Biochemist: The target is a bacterial response regulator transcription factor, possibly just one domain of it: MTAAPSDGLVRPSLLLADDDAVVRSILTGQMGSSFDVLPAAADADEAIELAERMRPDAALIDVNMPGGGGLTAVREIARRSPETCLVVLSADETRESVVELLDAGAMAYVRKGASGAEIVETLEASIRAHAALAAG

The starting minibinder is: MKDKEFQEFVIAFFSLFLEDVSDFLKKNGGEISEEDKERFKKLKKAIRKAIKKAEEEEEKEEKQ

This is the structural model for those sequences.
Amino acid sequence: MTAAPSDGLVRPSLLLADDDAVVRSILTGQMGSSFDVLPAAADADEAIELAERMRPDAALIDVNMPGGGGLTAVREIARRSPETCLVVLSADETRESVVELLDAGAMAYVRKGASGAEIVETLEASIRAHAALAAG
Amino acid sequence: MKDKEFQEFVIAFFSLFLEDVSDFLKKNGGEISEEDKERFKKLKKAIRKAIKKAEEEEEKEEKQ
């Protein structure tokens, strides 16, 4: 019985959360060849609800969502869907502490200036590390 | 202060950590023993602790 835990034939599911509709569209296109991209969330509340309901393999969360929503989303998703691998996407001018995001549950932190390929590579490595290091 | 430089430093540390785990898994066919899990978990905790300590030192310098 070796087929069920392998996701090599099935793309991992990915939740995108960003308050900018253009960014959501671009990321959906860039990630779609490597991931099963779920309906994108426009704010923290949507991201938290979708993650809890759909239990994606990974979530790519914009820290720059208004009202500190990125940190809130990371913290709440880590609590409500602990199997979801959290990766944070941030602009250079972000005011959120990277330490706070990592403490909240983020596995990795990627800049918005990174290429789609770099984001994919980081997500794939993060999912593998998250799964490998999980107790259950 | 240089929050952007600190953030880049932290990102680099975690990127190296992820690379180490990924390379280990590739060499070992996607498998990881409990002993190796514990080693990587301890490494991750040490990195987080070092980052927190560096952040606290910057705060103390600001108060002097």

Where does it sit?

Structural biologist: Its two helices lie across a site running from target R95 and V99, past L102 and the strand bearing Y109, to the helix carrying A125 through L133. The binder has 64 residues, so any higher number here belongs to the target. All structures and outcomes are computed, with no experimental confirmation.

Biochemist: Binder E55, in helix 2, hydrogen-bonds to target S97 and touches V99. True or false: the E55F mutant binds less tightly than the start.

Structural biologist: False; it is predicted to bind more tightly and becomes the running best. The ring lies against R95, E96 and V99, probably burying more nonpolar surface. Elsewhere, binder I51 reaches L102 and E62 pairs with R95.

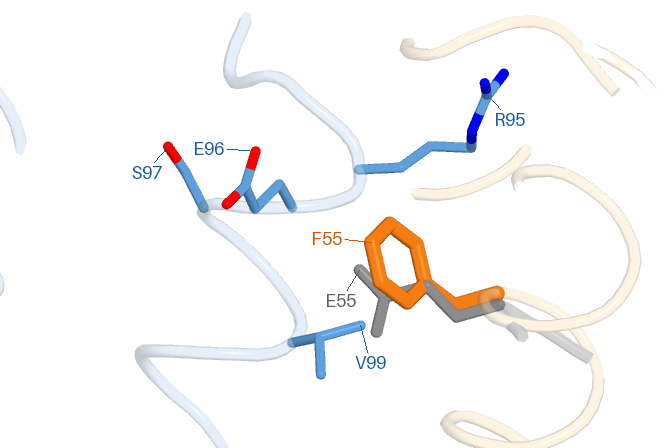
E55F beside target R95, E96, S97 and V99, with the old side chain gray, the new one orange and target residues blue. Throughout, dashed lines are the polar contacts of just the one model drawn; the text counts only contacts that most of the models share.

Biochemist: M1 makes a backbone hydrogen bond to R95, and R48 in helix 2 grazes L102. What does M1Q/R48F do to affinity?

Structural biologist: Predicted affinity hardly moves, so neither edit stays. F48 rests against L102, but Q1 lets go and binder Q7 loses its hydrogen bonds. Gains and losses may cancel.

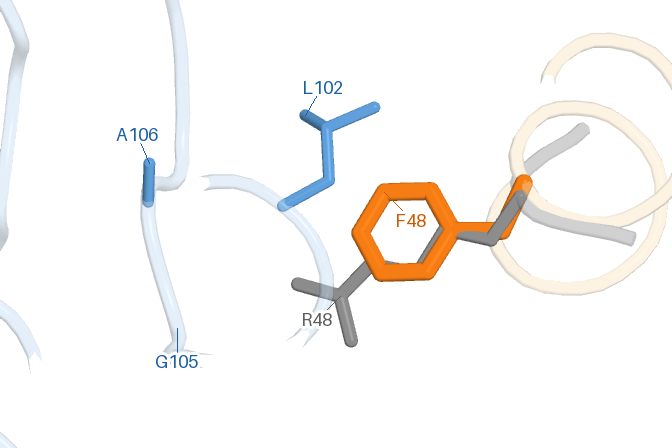
R48F near target L102, G105 and A106.

Biochemist: L25 in helix 1 touches A132, while F55 covers R95, E96 and V99. Does L25I/F55M make the binder less effective?

Structural biologist: Yes, far less in the prediction, and it is dropped. No reliable pose emerges to explain why. Isoleucine's branching may suit the helix poorly, or the ring may be missed.

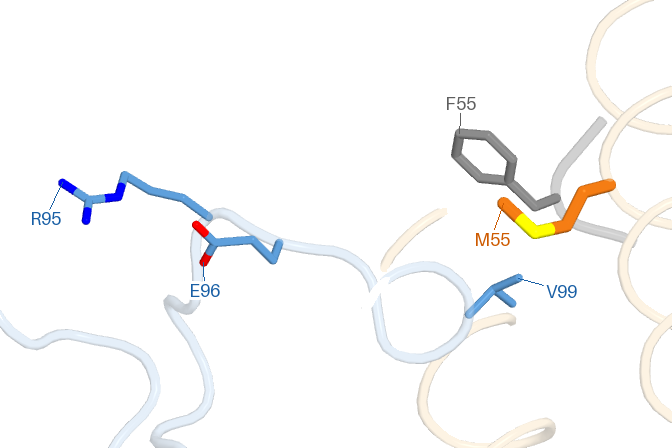
F55M near target R95, E96 and V99.

Biochemist: How would L25F alone, at that A132 contact, change the interaction?

Structural biologist: It is expected to weaken it, so leucine stays. The binder's placement is uncertain, but a ring may fit poorly there.

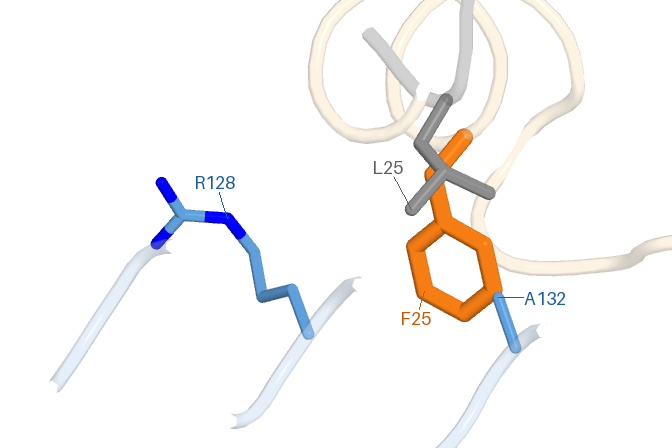
L25F near target R128 and A132.

Biochemist: S22 in helix 1 hydrogen-bonds to R128, and F55 sits on the R95 patch. True or false: S22V/F55Y binds less tightly than the running best.

Structural biologist: False; modelled binding is roughly equal, and the running best stands. V22 trades the hydrogen bond for contact with A125, and binder K41 leaves L133. Y55 keeps the same partners, suggesting either ring fits.

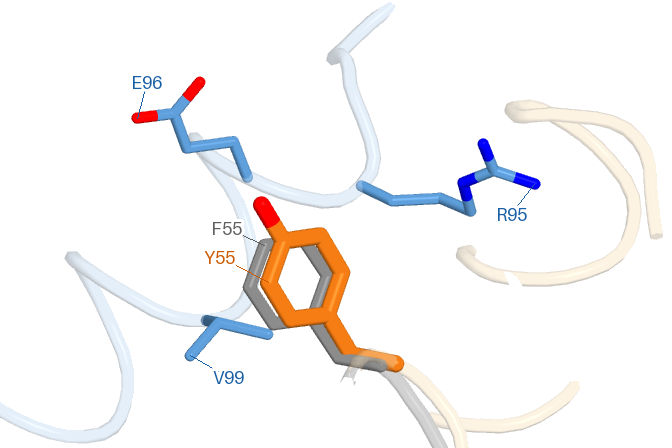
F55Y near target R95, E96 and V99.

Biochemist: In helix 1, Q7 hydrogen-bonds to S90 and the A91 backbone, and E8 forms a salt bridge with R111. What does Q7L/E8D do to affinity?

Structural biologist: It raises predicted affinity, and both edits carry forward. L7 nestles against S90, Y109 and R111, while the shorter D8 keeps the salt bridge. Nonpolar packing may outweigh hydrogen bonds that compete with water, though neither edit is tested alone.

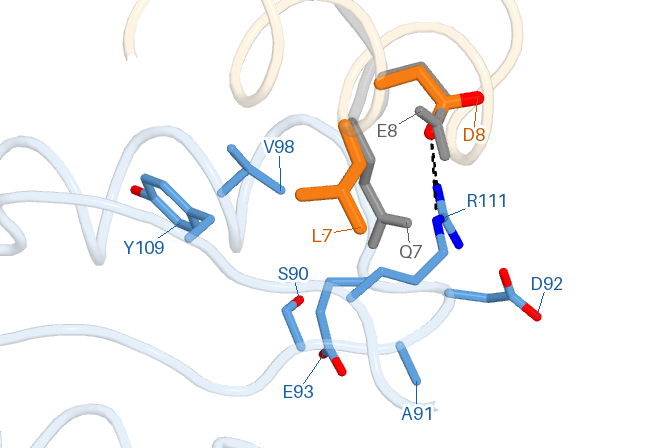
Q7L/E8D near target S90, A91, Y109 and R111.

Biochemist: F14 in helix 1 leans on L102. Does F14Y make the binder less effective?

Structural biologist: No, about equally effective as modelled, so it isn't kept. Tyrosine touches L102, M107 and Y109, and binder L18 reaches M107, but the extra contacts bring no evident benefit.

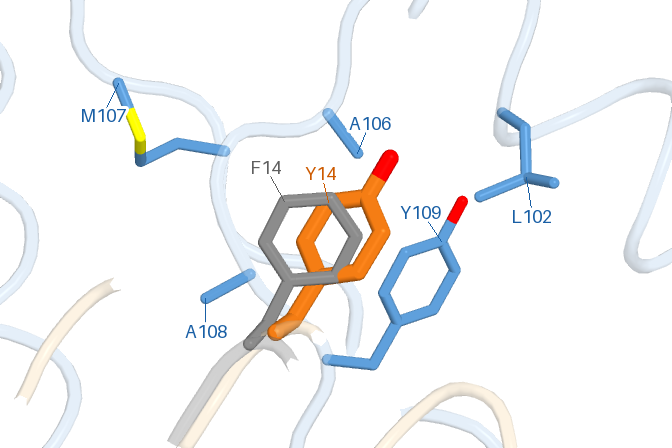
F14Y near target L102, M107 and Y109.

Biochemist: How would F14V/G30Q change the interaction? F14 touches L102, while G30, in the loop, has no lasting target contact.

Structural biologist: It would greatly weaken predicted binding, and both edits are discarded. There is no dependable pose to inspect. Valine may be too small, or the loop may need glycine's flexibility.

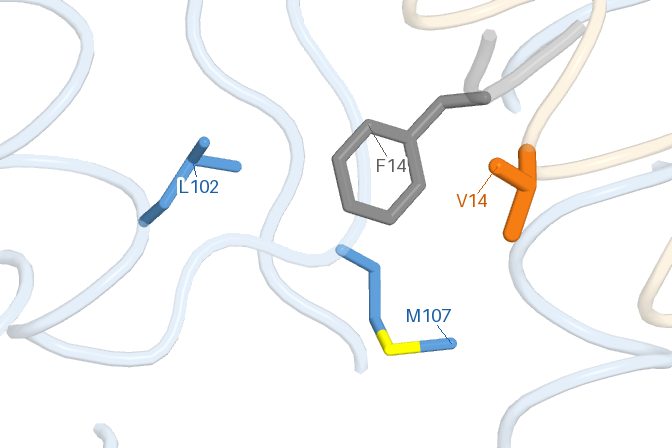
F14V near target L102 and M107.

Biochemist: Loop residue I32 touches A132, and K41 in helix 2 lies against L133. True or false: I32E/K41I binds less tightly.

Structural biologist: True, far less tightly by prediction, so the running best holds. The complex is too uncertain to read. Putting a charge at a nonpolar contact could be costly, but K41I may contribute too.

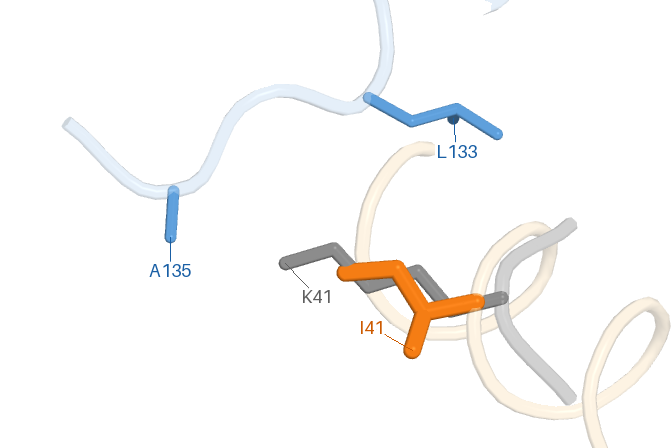
K41I near target L133 and A135, with the mutant laid onto the earlier design's pose.

Biochemist: K2, ahead of helix 1, brushes R95, and F14 still rests on L102. What does K2N/F14I do to affinity?

Structural biologist: Computed affinity rises sharply, making this the running best. N2 still only brushes R95, while I14 settles against A108 and Y109; binder E58 loses its salt bridge with R95. Isoleucine may match the strand's surface better than a ring and fill more space than valine, although K2N could share the credit.

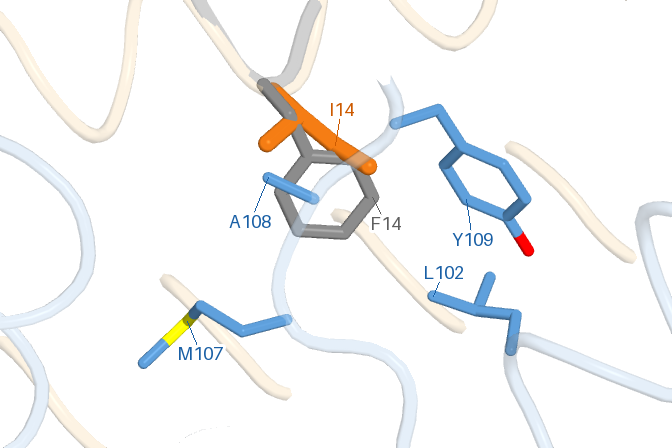
F14I near target L102, M107, A108 and Y109.

Biochemist: M1 has its backbone hydrogen bond to R95, and K37 in helix 2 bonds to the A134 backbone. Does M1Q/K37Y make the binder less effective?

Structural biologist: Yes, predicted binding is weaker, and it is set aside. Q1 disengages. Y37 hydrogen-bonds to the L133 backbone and touches L133 and G136, but binder F40 and K41 lose L133. The ring may displace useful packing.

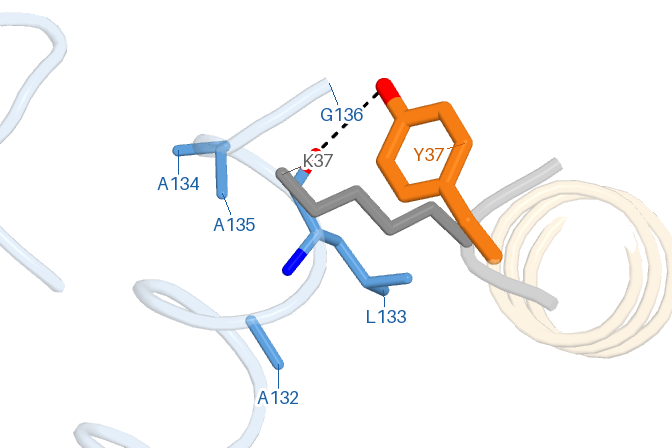
K37Y near target L133, A134 and G136.

Biochemist: F6 in helix 1 covers R95, V98 and V99, while K41 touches L133 and bonds to its backbone. How would F6Q/K41Y change the interaction?

Structural biologist: It is expected to weaken it greatly, so neither edit stays. Y41 preserves the L133 contacts, but Q6 keeps only R95, and binder M1, D3 and S22 lose contacts. Uncovering the two target valines is a plausible cause.

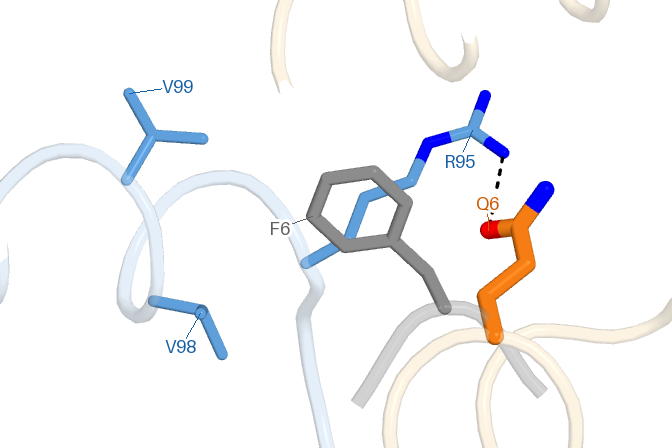
F6Q near target R95, V98 and V99.

Biochemist: L18 in helix 1 meets A125, and K44 in helix 2 meets M107. True or false: L18S/K44Y binds less tightly.

Structural biologist: True, with a large predicted loss, and it is dropped. The binder cannot be placed reliably. Small, polar serine may leave a gap, or tyrosine may crowd M107.

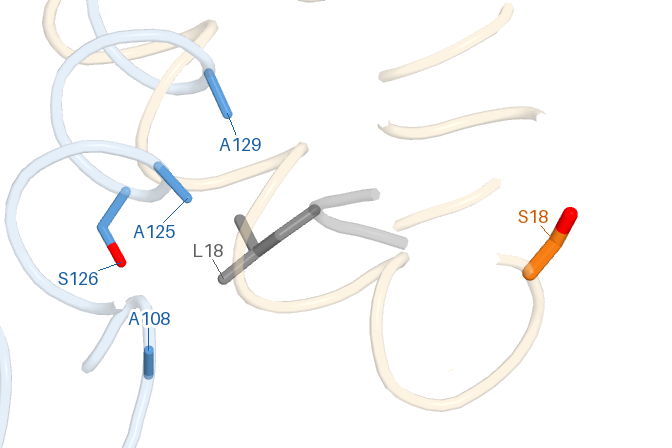
L18S near target A108, A125, S126 and A129, with the mutant laid onto the earlier design's pose.

Biochemist: I14 sits against A108 and Y109, and R48 against L102. What does I14Y/R48I do to affinity?

Structural biologist: It cuts predicted affinity steeply, so the running best stands. Y14 touches L102, M107 and Y109 but not A108, I48 has no stable partner, and binder S22 and K52 lose contacts. A ring again seems to fit less well than I14, though losing arginine's reach may also matter.

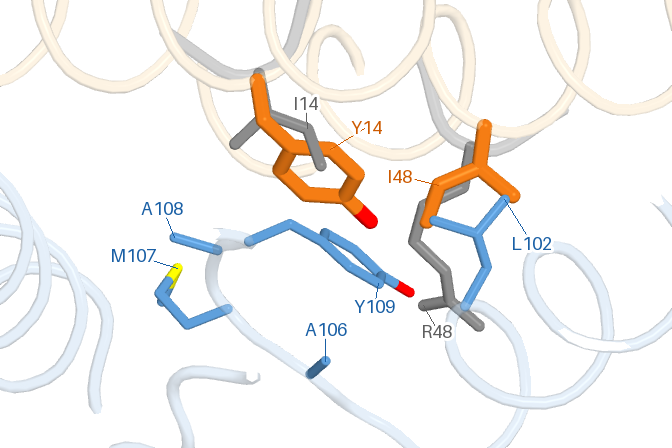
I14Y/R48I near target L102, M107, A108 and Y109.

Biochemist: Does L18I, at the A125 contact, make the binder less effective?

Structural biologist: Yes, less effective as modelled, so leucine remains. I18 touches M107, A125 and S126, yet binder K26 comes near the likewise positive R128, and K52 leaves D103. The altered branching may shift the binder unfavorably.

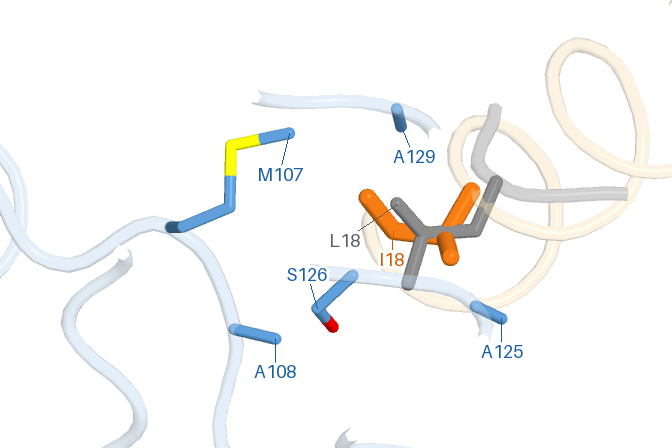
L18I near target M107, A125 and S126.

Biochemist: K4 in helix 1 has no settled partner, and E58 in helix 2 lies against R95. How would K4S/E58A change the interaction?

Structural biologist: It is predicted to strengthen it, and both edits join the running best. S4 makes backbone and side-chain hydrogen bonds with R111, while A58 still touches R95 and adds a backbone hydrogen bond. Smaller side chains may let both arginines approach, but the edits' shares can't be separated.

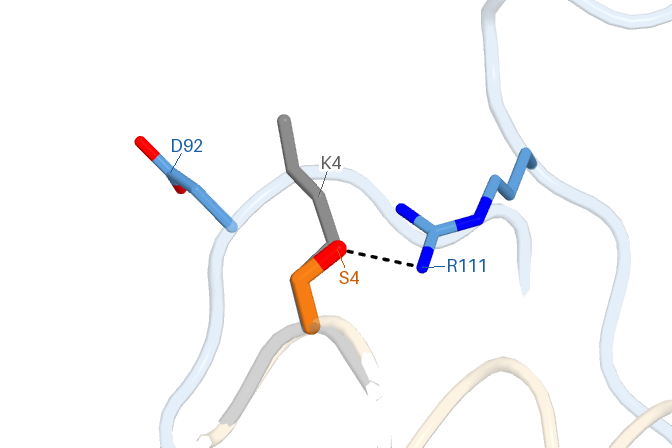
K4S near target D92 and R111.

Biochemist: M1 now only grazes R95, while F6 covers R95, V98 and V99. True or false: M1D/F6L binds less tightly.

Structural biologist: True; computed binding is far weaker, and neither edit is kept. Neither new residue holds a contact, and binder D3 and S4 lose hydrogen bonds. Together with the F6Q mutant, this suggests the patch needs the ring's size, though both mutants carry another edit.

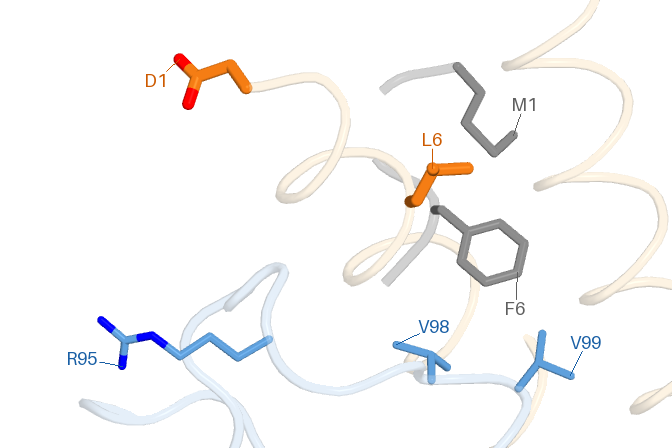
M1D/F6L near target R95, V98 and V99.

Biochemist: Which design is best overall?

Structural biologist: The one carrying K2N/K4S/Q7L/E8D/F14I/E55F/E58A, with a confidently modelled interface and far better predicted binding than the start: MNDSEFLDFVIAFISLFLEDVSDFLKKNGGEISEEDKERFKKLKKAIRKAIKKAFEEAEKEEKQ

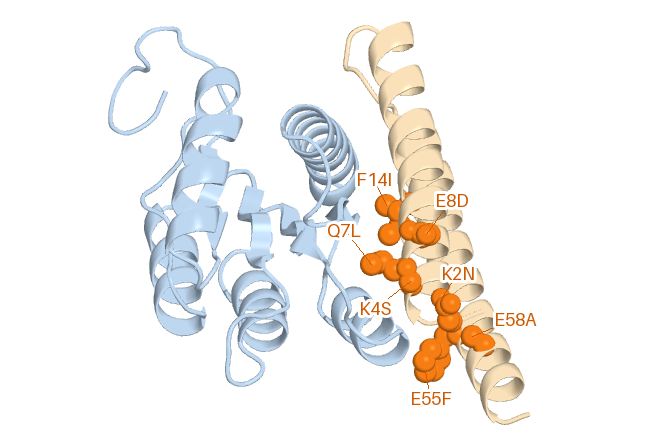
The final complex, with the target pale blue, the binder pale orange and side chains that differ from the start as orange spheres.

Biochemist: What does this target want from a binder?

Structural biologist: The predictions favor a nonpolar face of closely fitted shapes. That means aromatic rings at binder positions 6 and 55 around target R95 and V99, leucine at 7 and isoleucine at 14 beside Y109, and leucines at 18 and 25 against A125 and A132. Binder I32, F40 and K41 cover A132 and L133. Polar partners complete the interface: S4 and D8 for R111, acidic residues for R95, and R48 and K52 for D103.

They disfavor isoleucine at 18 and phenylalanine at 25. Less certainly, since the edits come in pairs, they argue against shrinking 6 or 18, valine at 14, a charge at 32, a ring at 37 and isoleucine at 48. Added contacts alone do not guarantee better predicted binding.